# Mutating a nanobody against a PTS sugar transporter subunit

Our target was the PTS sugar transporter subunit IIB from Erysipelotrichaceae.

Target sequence: MKIALICTGGLSTNWILNKLRDYAQSQNQTIDFKAYGLTDYFPNAQDADAVLLGPQIGYYQKDIESRLGRKIGVISSNDYATANAEHILNQAFTLAGK

Starting nanobody, numbered sequentially along the chain: QVQLQQSGGGLVQAGGSLRLSCAASGRTSDILRTGWFRQAPGKEREFVGGIETVFGRTTYADSVRGRFTISRDDAKATVYLQMNSLKPEDTAVYYCATKDIANPGESEDDYDIWGQGTQVTVSS

Folding the sequences together gives this model.
């Protein structure tokens, strides 16, 4: 399973990726987490099972959905700020298989 | 960090034009929206217009729509406010401000980093 995060980058992106990977491992889940920027998400996120945006760029949700031709999610400001891996992963599962 | 340096401004006759500049330095990749505000003597600071970084989409306050234009030069990390058909009521100190979230915002509380301000005086 692949989950793509579209973010502005930087230290917070790495921190969230590490939290998501640690949480998935603790749940015995094999998940590939990839982060992309606004300039390189297309077409690299097309093969992801779920696509999530960082809250800073949530404004662009409709633009990104249009380009990818699919529904995506936006991580809440609170989940992003606290790196709430459980909530973020649940959001991704809902998007991917629900 | 982001720092903003403003330039332009000055005295101009009614009906004239001015262009203000807002040059960003530091971590400019953090800038997702730039806003322009102004404060006339004895009045509260008010929103003038804004531009988001990715597509360059702009918004304007009703009082300036059609007269003011916001643009960006990505290579210089600089946002411009072109002010045409200036009126005496446009007299104010103009500020640029930035934030690291792309959402529109007309409140000064929505913006994190502020330029130093520049005076624009429109004489009748």
């Amino acid at each position: 399973m692949k989950i793509a995060l579209i973010c502005t980058g930087g230290l917070s992106t790495n921190w969230i990726l590490n939290k998501l990977r640690d949480y998935a491992q603790s749940q015995n889940q094999t998940i590939d987490f990839k982060a992309y920027g606004l300039t390189d998400y297309f077409p690299n996120a097309q093969d992801a099972d779920a696509v999530l945006l960082g809250p800073q760029i949530g404004y662009y949700q409709k633009d990104i959905e249009s380009r990818l031709g699919r529904k995506i999610g936006v991580i809440s400001s609170n989940d992003y700020a606290t790196a709430n891996a459980e909530h973020i992963l649940n959001q991704a599962f809902t998007l991917a298989g629900k | 960090q982001v720092q903003l340096q403003q330039s332009g401004g000055g005295l101009v006759q009614a009906g004239g034009s001015l262009r203000l500049s807002c040059a960003a330095s530091g971590r400019t990749s953090d800038i997702l929206r730039t806003g322009w505000f102004r404060q006339a003597p004895g009045k509260e600071r008010e929103f003038v217009g804004g531009i988001e970084t990715v597509f360059g989409r702009t918004t304007y306050a009703d009082s300036v729509r059609g007269r003011f234009t916001i643009s960006r030069d990505d290579a210089k990390a600089t946002v411009y406010l072109q002010m045409n058909s200036l009126k005496p009521e446009d007299t104010a100190v103009y500020y640029c401000a930035t934030k690291d979230i792309a959402n529109p915002g007309e409140s000064e509380d929505d913006y994190d980093i502020w330029g130093q301000g520049t005076q624009v005086t429109v004489s009748s």

Every structure and effect on binding you'll meet here came from computation rather than experiment.

## Candidate 1

We began with L32→D/R57→G/N103→A. In the binder's CDR1, L32 rested against target Q56; in CDR2, R57 formed a salt bridge with target D63; and in CDR3, N103 grazed target Y59.

For the complex, this was predicted to be a strongly affinity-reducing change. No reliable binding pose emerged. Losing the salt bridge and charging a nonpolar contact were both plausible causes.

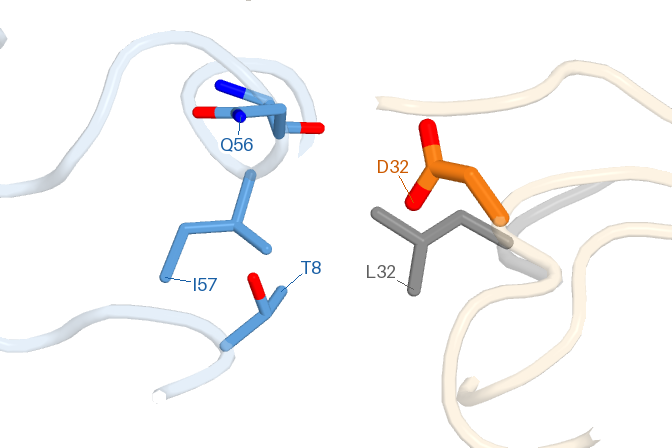
L32→D overlaid on the earlier pose, with the old side chain gray, the new one orange, and target T8, Q56 and I57 blue. Each close-up shows one of several predicted models, with close polar atoms joined by dashes; the text goes by what most predictions agree on, which may be fewer bonds.

## Candidate 2

Next came D100→F/A102→Y/N103→K, all in CDR3. Binder A102 shared a backbone-to-backbone hydrogen bond with target Q56 and nestled against Y59 and Y60. Binder D100 and N103 only brushed target Q56 and Y59, respectively.

Under these mutations, predicted affinity went down sharply, and the binder could not be placed with confidence. Perhaps tyrosine was too large for a spot where the backbones met.

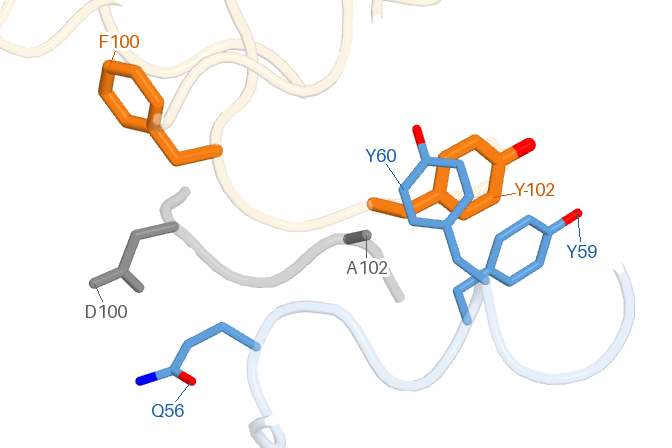
A102→Y and D100→F beside target Q56, Y59 and Y60.

## Candidate 3

Now consider F55→L/N103→R/P104→M. Binder F55, in CDR2, lay against target Y60 and D63. In CDR3, P104 leaned on target Y59, which N103 hardly reached.

The modelled binder engaged the target far less tightly than the baseline, still our starting design. Its pose was uncertain. Removing an aromatic face or proline's restraint on the loop could have spoiled the fit.

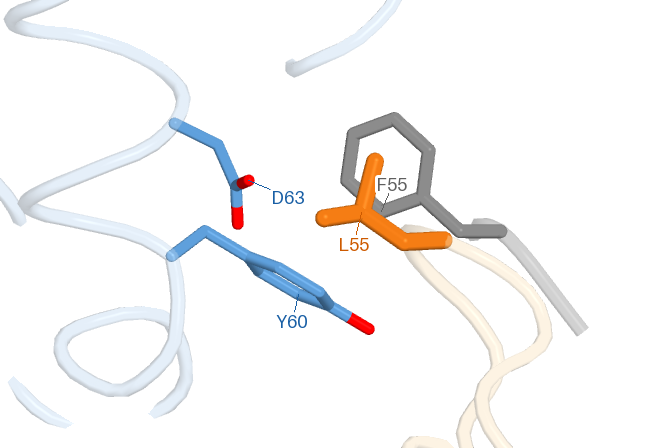
F55→L overlaid on the earlier pose, near target Y60 and D63.

## Candidate 4

V54→Y/P104→R changed the neighbors of the target's tyrosines: binder V54, in CDR2, touched Y60, and binder P104 touched Y59.

What the pair produced was much weaker predicted binding, with no dependable pose. Proline's loss was again a suspect, though we couldn't separate the two mutations.

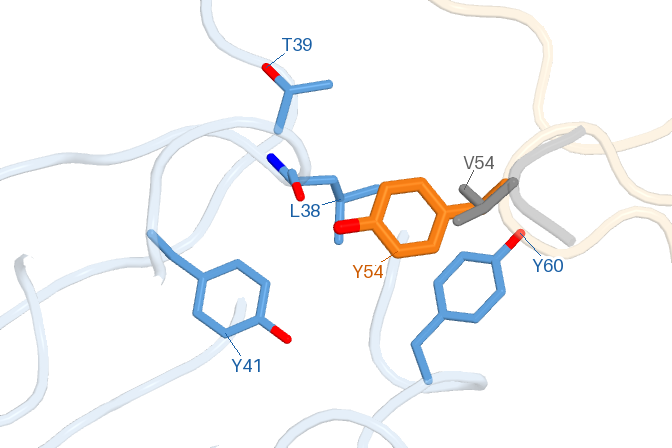
V54→Y overlaid on the earlier pose, among target L38, T39, Y41 and Y60.

## Candidate 5

In R33→Y/D100→E/P104→M, the substantial contact at stake was binder P104 against target Y59. Binder R33, in CDR1, skimmed that same tyrosine, and D100 skimmed target Q56.

For this variant, binding was expected to be far weaker than the baseline's. No convincing complex formed. Every replacement of P104 had fared badly, suggesting that its rigid ring mattered, although other mutations always came along.

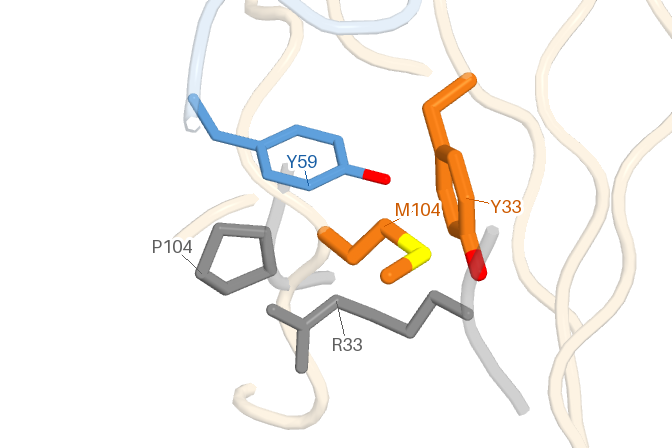
P104→M and R33→Y around target Y59.

## Candidate 6

That brought us to G56→R/I101→F/N103→S. Binder G56, in CDR2, had no lasting target contact. In CDR3, I101 sat against target Q56, and N103 grazed target Y59.

With these in place, predicted binding rose, and all three were carried into the new baseline. Binder F101 covered target P55 as well as Q56, while R56 found no regular partner and S103 remained peripheral. Aromatic rings pack well against proline, so F101 was the likeliest contributor, but it wasn't tested alone.

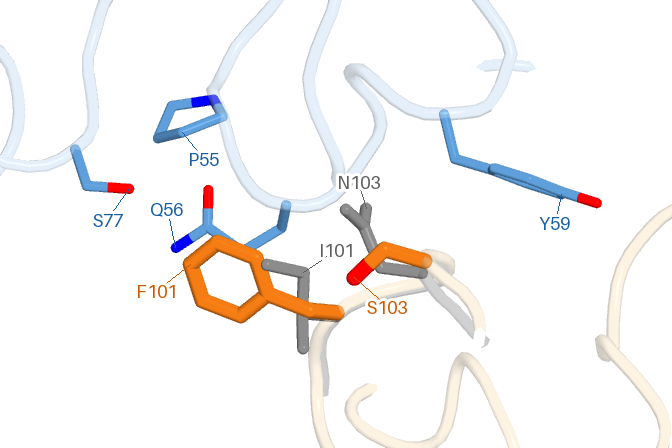
I101→F and N103→S with target P55, Q56, Y59 and S77.

## Candidate 7

On that baseline came R33→M/V54→F/A102→V. Binder R33 brushed target Y59, and V54 met target Y60 through packing and a backbone hydrogen bond. Binder A102 held target Q56, Y59 and Y60.

In the modelled complex, this was an affinity-reducing change. Binder M33 lost touch with the target, F54 shifted to target L38 and T39, and V102 kept alanine's contacts. Elsewhere, binder D100 gained a backbone hydrogen bond to target Q56, but F101 left target P55. The branched valine may have nudged CDR3 out of its better fit.

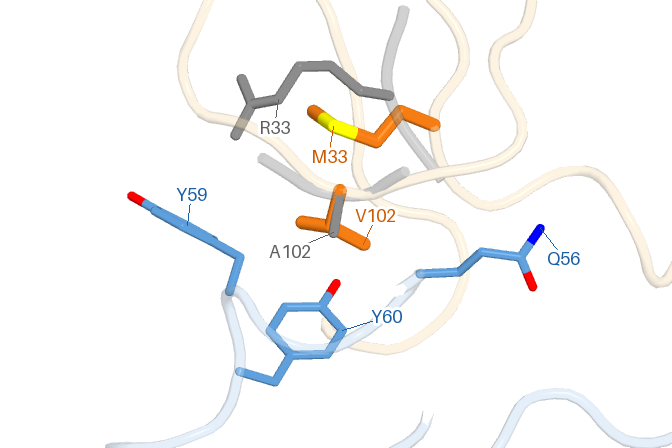
A102→V and R33→M near target Q56, Y59 and Y60.

## Candidate 8

What about R33→T/E52→L? Binder R33 made only glancing contact with target Y59, whereas E52, in CDR2, pressed against target Y60 and hydrogen-bonded to it.

Under this pair, computed affinity went down steeply, leaving no trustworthy pose. Leucine's side chain cannot hydrogen-bond, which might explain the drop, though R33 could also have supported the binder's loops.

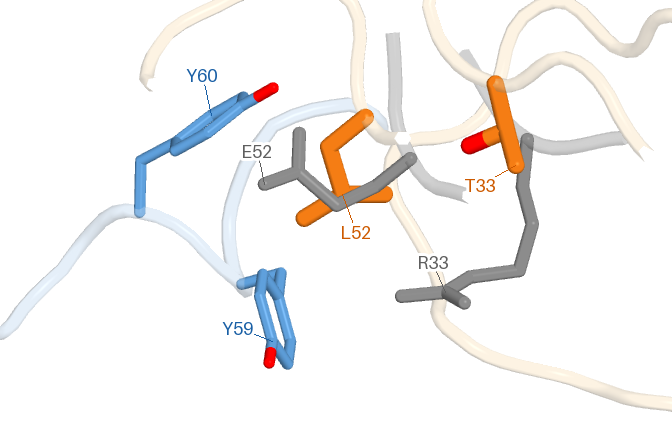
E52→L and R33→T beside target Y59 and Y60.

## Candidate 9

L32→N/F55→Y/F101→L reached into all three loops. In this baseline, binder L32 touched target T8 and Q56, F55 touched target Y60 and D63, and F101 touched target P55 and Q56.

This binder was predicted to engage the target much less tightly than the baseline. Its placement was unresolved. Two hydrophobic side chains had become more polar and a third had lost its ring, so poorer packing was a reasonable guess.

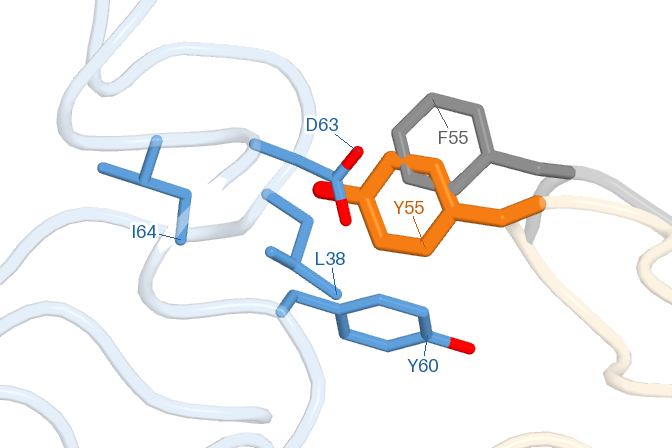
F55→Y overlaid on the earlier pose, with target L38, Y60, D63 and I64.

## Candidate 10

With R57→G/S103→Q, we returned to binder R57, the salt-bridge partner of target D63, and binder S103, at the fringe of target Y59.

What these mutations produced was far weaker computed binding. Here we had a pose to inspect: G57 made no sustained contact, and Q103 still only grazed target Y59. That pointed toward the missing salt bridge, perhaps compounded by glycine loosening CDR2.

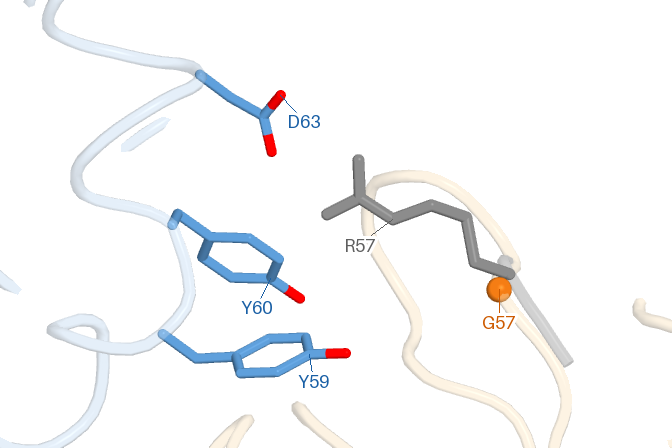
R57→G near target Y59, Y60 and D63.

## Candidate 11

V54→A/F55→W shrank one CDR2 side chain and enlarged its neighbor. Both originals lay against target Y60, with V54 adding a backbone hydrogen bond and F55 reaching target D63.

For this variant, expected binding was much weaker than the baseline's. Without a credible pose, we could only infer that the redistributed bulk suited this surface poorly.

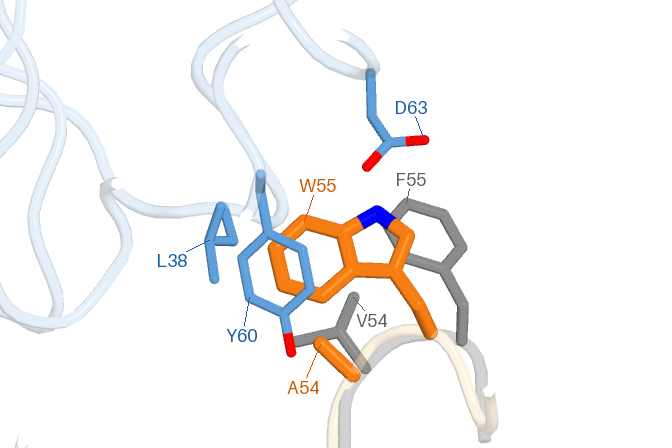
F55→W and V54→A overlaid on the earlier pose, beside target L38, Y60 and D63.

## Candidate 12

Then came V54→Y/F101→I/A102→V. Binder V54 contacted target Y60, F101 covered target P55 and Q56, and A102 bonded to target Q56's backbone beside Y59 and Y60.

With this trio in place, predicted binding fell a long way, and no clear pose remained. Reverting to isoleucine while enlarging position 102 may have undermined CDR3's grip. The tyrosine's own effect couldn't be read.

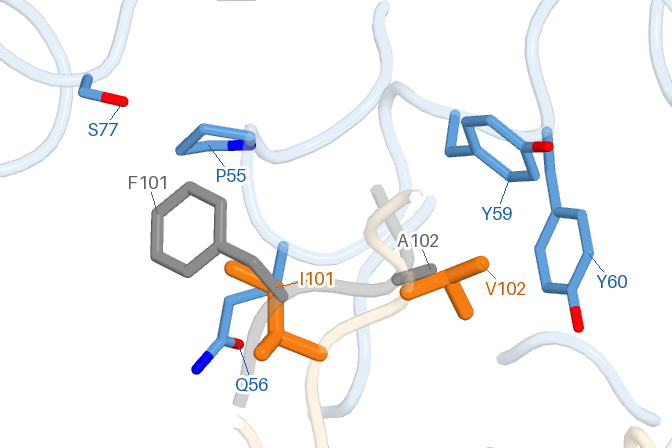
A102→V and F101→I with target P55, Q56, Y59, Y60 and S77.

## Candidate 13

In L32→H/A102→S/S103→F, binder L32 had rested on target T8 and Q56. Binder A102 had fitted against target Q56, Y59 and Y60, while S103 scarcely met Y59.

For the complex, this was computed to be a severely affinity-reducing change. The binding arrangement was uncertain. Added polarity at 32 and 102 might have been costly, since burying a polar group without a partner is unfavorable.

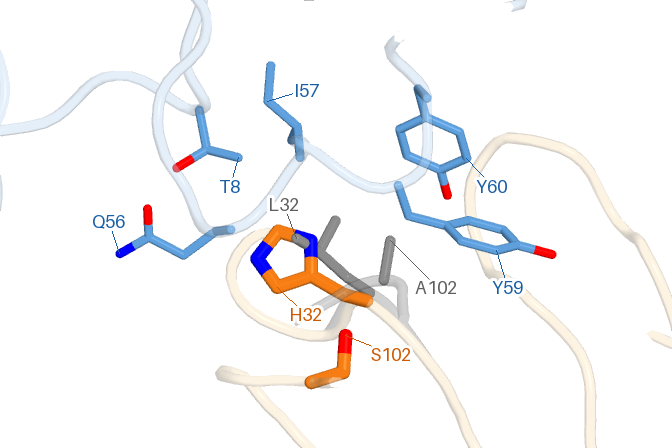
L32→H and A102→S overlaid on the earlier pose, among target T8, Q56, I57, Y59 and Y60.

## Candidate 14

Now take V54→Y/K99→E. Binder V54 had its packing and backbone hydrogen bond with target Y60. Binder K99, in CDR3, had no persistent target contact.

Under this pair, predicted affinity went up, and both mutations joined the baseline. Y54 lay against target L38 and T39. Binder L32 traded target Q56 for I57, and E52 lost its hydrogen bond to target Y60.

The larger ring may have supplied useful packing. But remember that V54→Y also appeared in candidates 4 and 12, so it was no guarantee of improvement. The charge reversal at 99 could have helped indirectly, in a way the contacts didn't explain.

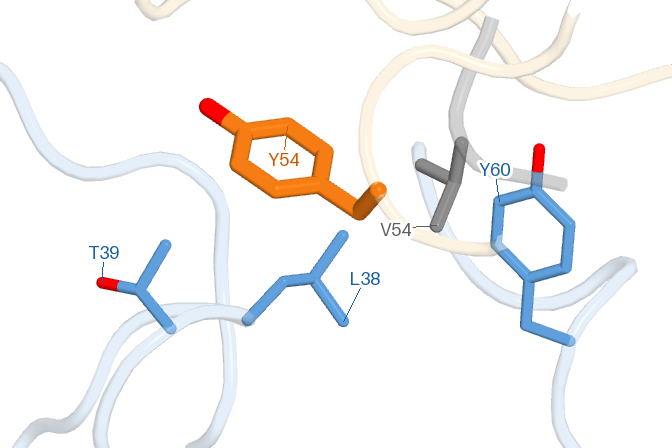
V54→Y with target L38, T39 and Y60.

## Candidate 15

L32→R/F101→E introduced two charges. Binder L32 had been resting against target T8 and I57, and F101 against target P55 and Q56.

The modelled binder held the target far less tightly than the baseline, with no well-defined pose. These largely nonpolar contacts probably offered little compensation for stripping water from charged groups.

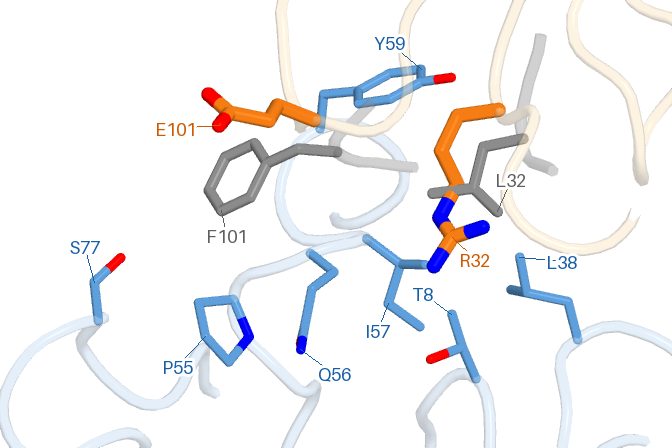
L32→R and F101→E amid target residues including T8, P55, Q56 and I57.

## Candidate 16

R57→N/A102→F altered the binder's salt-bridge partner for target D63, along with the alanine tucked against target Q56, Y59 and Y60.

What this produced, in the prediction, was much weaker binding. The binder couldn't be positioned reliably. Neutral asparagine cannot form a salt bridge, and phenylalanine may have crowded the backbone contact; either could have been enough.

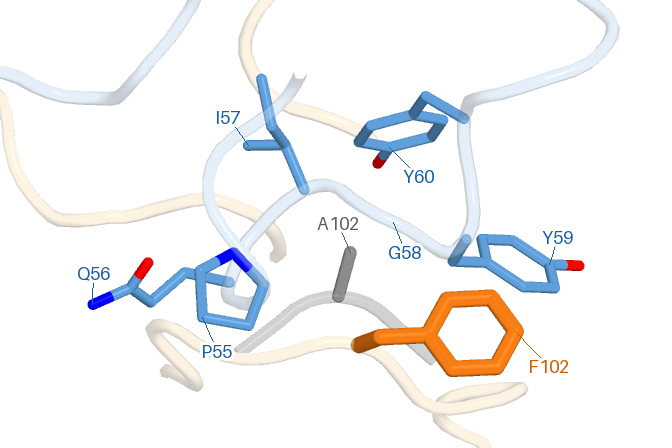
A102→F overlaid on the earlier pose, along target P55 through Y60.

## Candidate 17

In Y54→L/F101→Y/S103→R, binder Y54 had contacted target L38 and T39, F101 had covered target P55 and Q56, and S103 had brushed target Y59.

For this variant, binding was expected to be far weaker than the baseline's. L54 kept target L38 but lost T39, and R103 stayed marginal. Y101 retained its packing and even added hydrogen bonds to target S77 and the backbone of P55. The contacts alone didn't explain so large a drop. Possibly the new bonds failed to repay burial of the hydroxyl and reduced packing at 54.

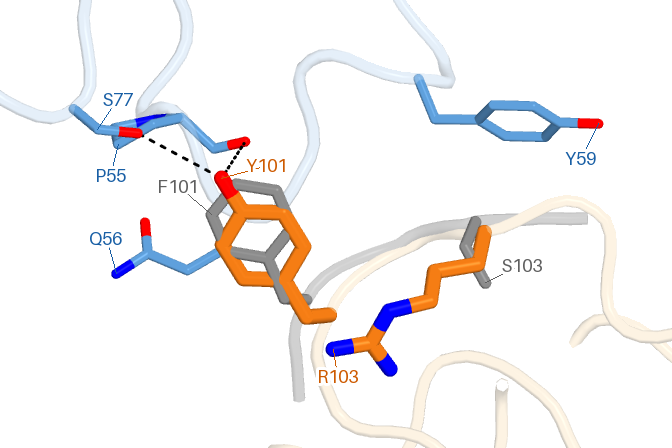
F101→Y and S103→R near target P55, Q56, Y59 and S77.

## What the predictions favored

The best design was candidate 14, carrying V54→Y/G56→R/K99→E/I101→F/N103→S. Its predicted binding was far stronger than the starting nanobody's, and its interface was modelled with confidence.

Final sequence: QVQLQQSGGGLVQAGGSLRLSCAASGRTSDILRTGWFRQAPGKEREFVGGIETYFRRTTYADSVRGRFTISRDDAKATVYLQMNSLKPEDTAVYYCATEDFASPGESEDDYDIWGQGTQVTVSS

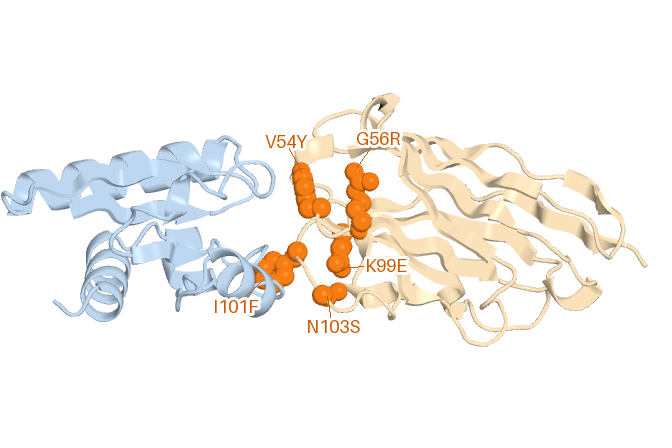
The whole final complex, with the target pale blue, the binder pale orange, and side chains that differ from the start as orange spheres.

So what did this target want? Mutations always came in groups, so our lessons about single positions remained inferences. The predictions favored aromatic rings at binder 101, against target P55 and Q56, and at binder 55, against target Y60 and D63. They favored tyrosine at binder 54, over target L38 and T39, at least alongside binder E99, and nonpolar leucine at binder 32, against target T8 and I57.

They also favored keeping the binder's positive R57 opposite target D63, its polar E52 beside target Y60, and its rigid P104 on target Y59. Binder 102 did best as a small alanine, with its backbone bonded to that of target Q56.

The changes to avoid, by these predictions, were polarity or charge at binder 32 and 101, bulk at 102, and loss of the proline or the salt bridge. Extra hydrogen bonds did not ensure tighter predicted binding; the favored designs extended aromatic packing while keeping those anchors in place.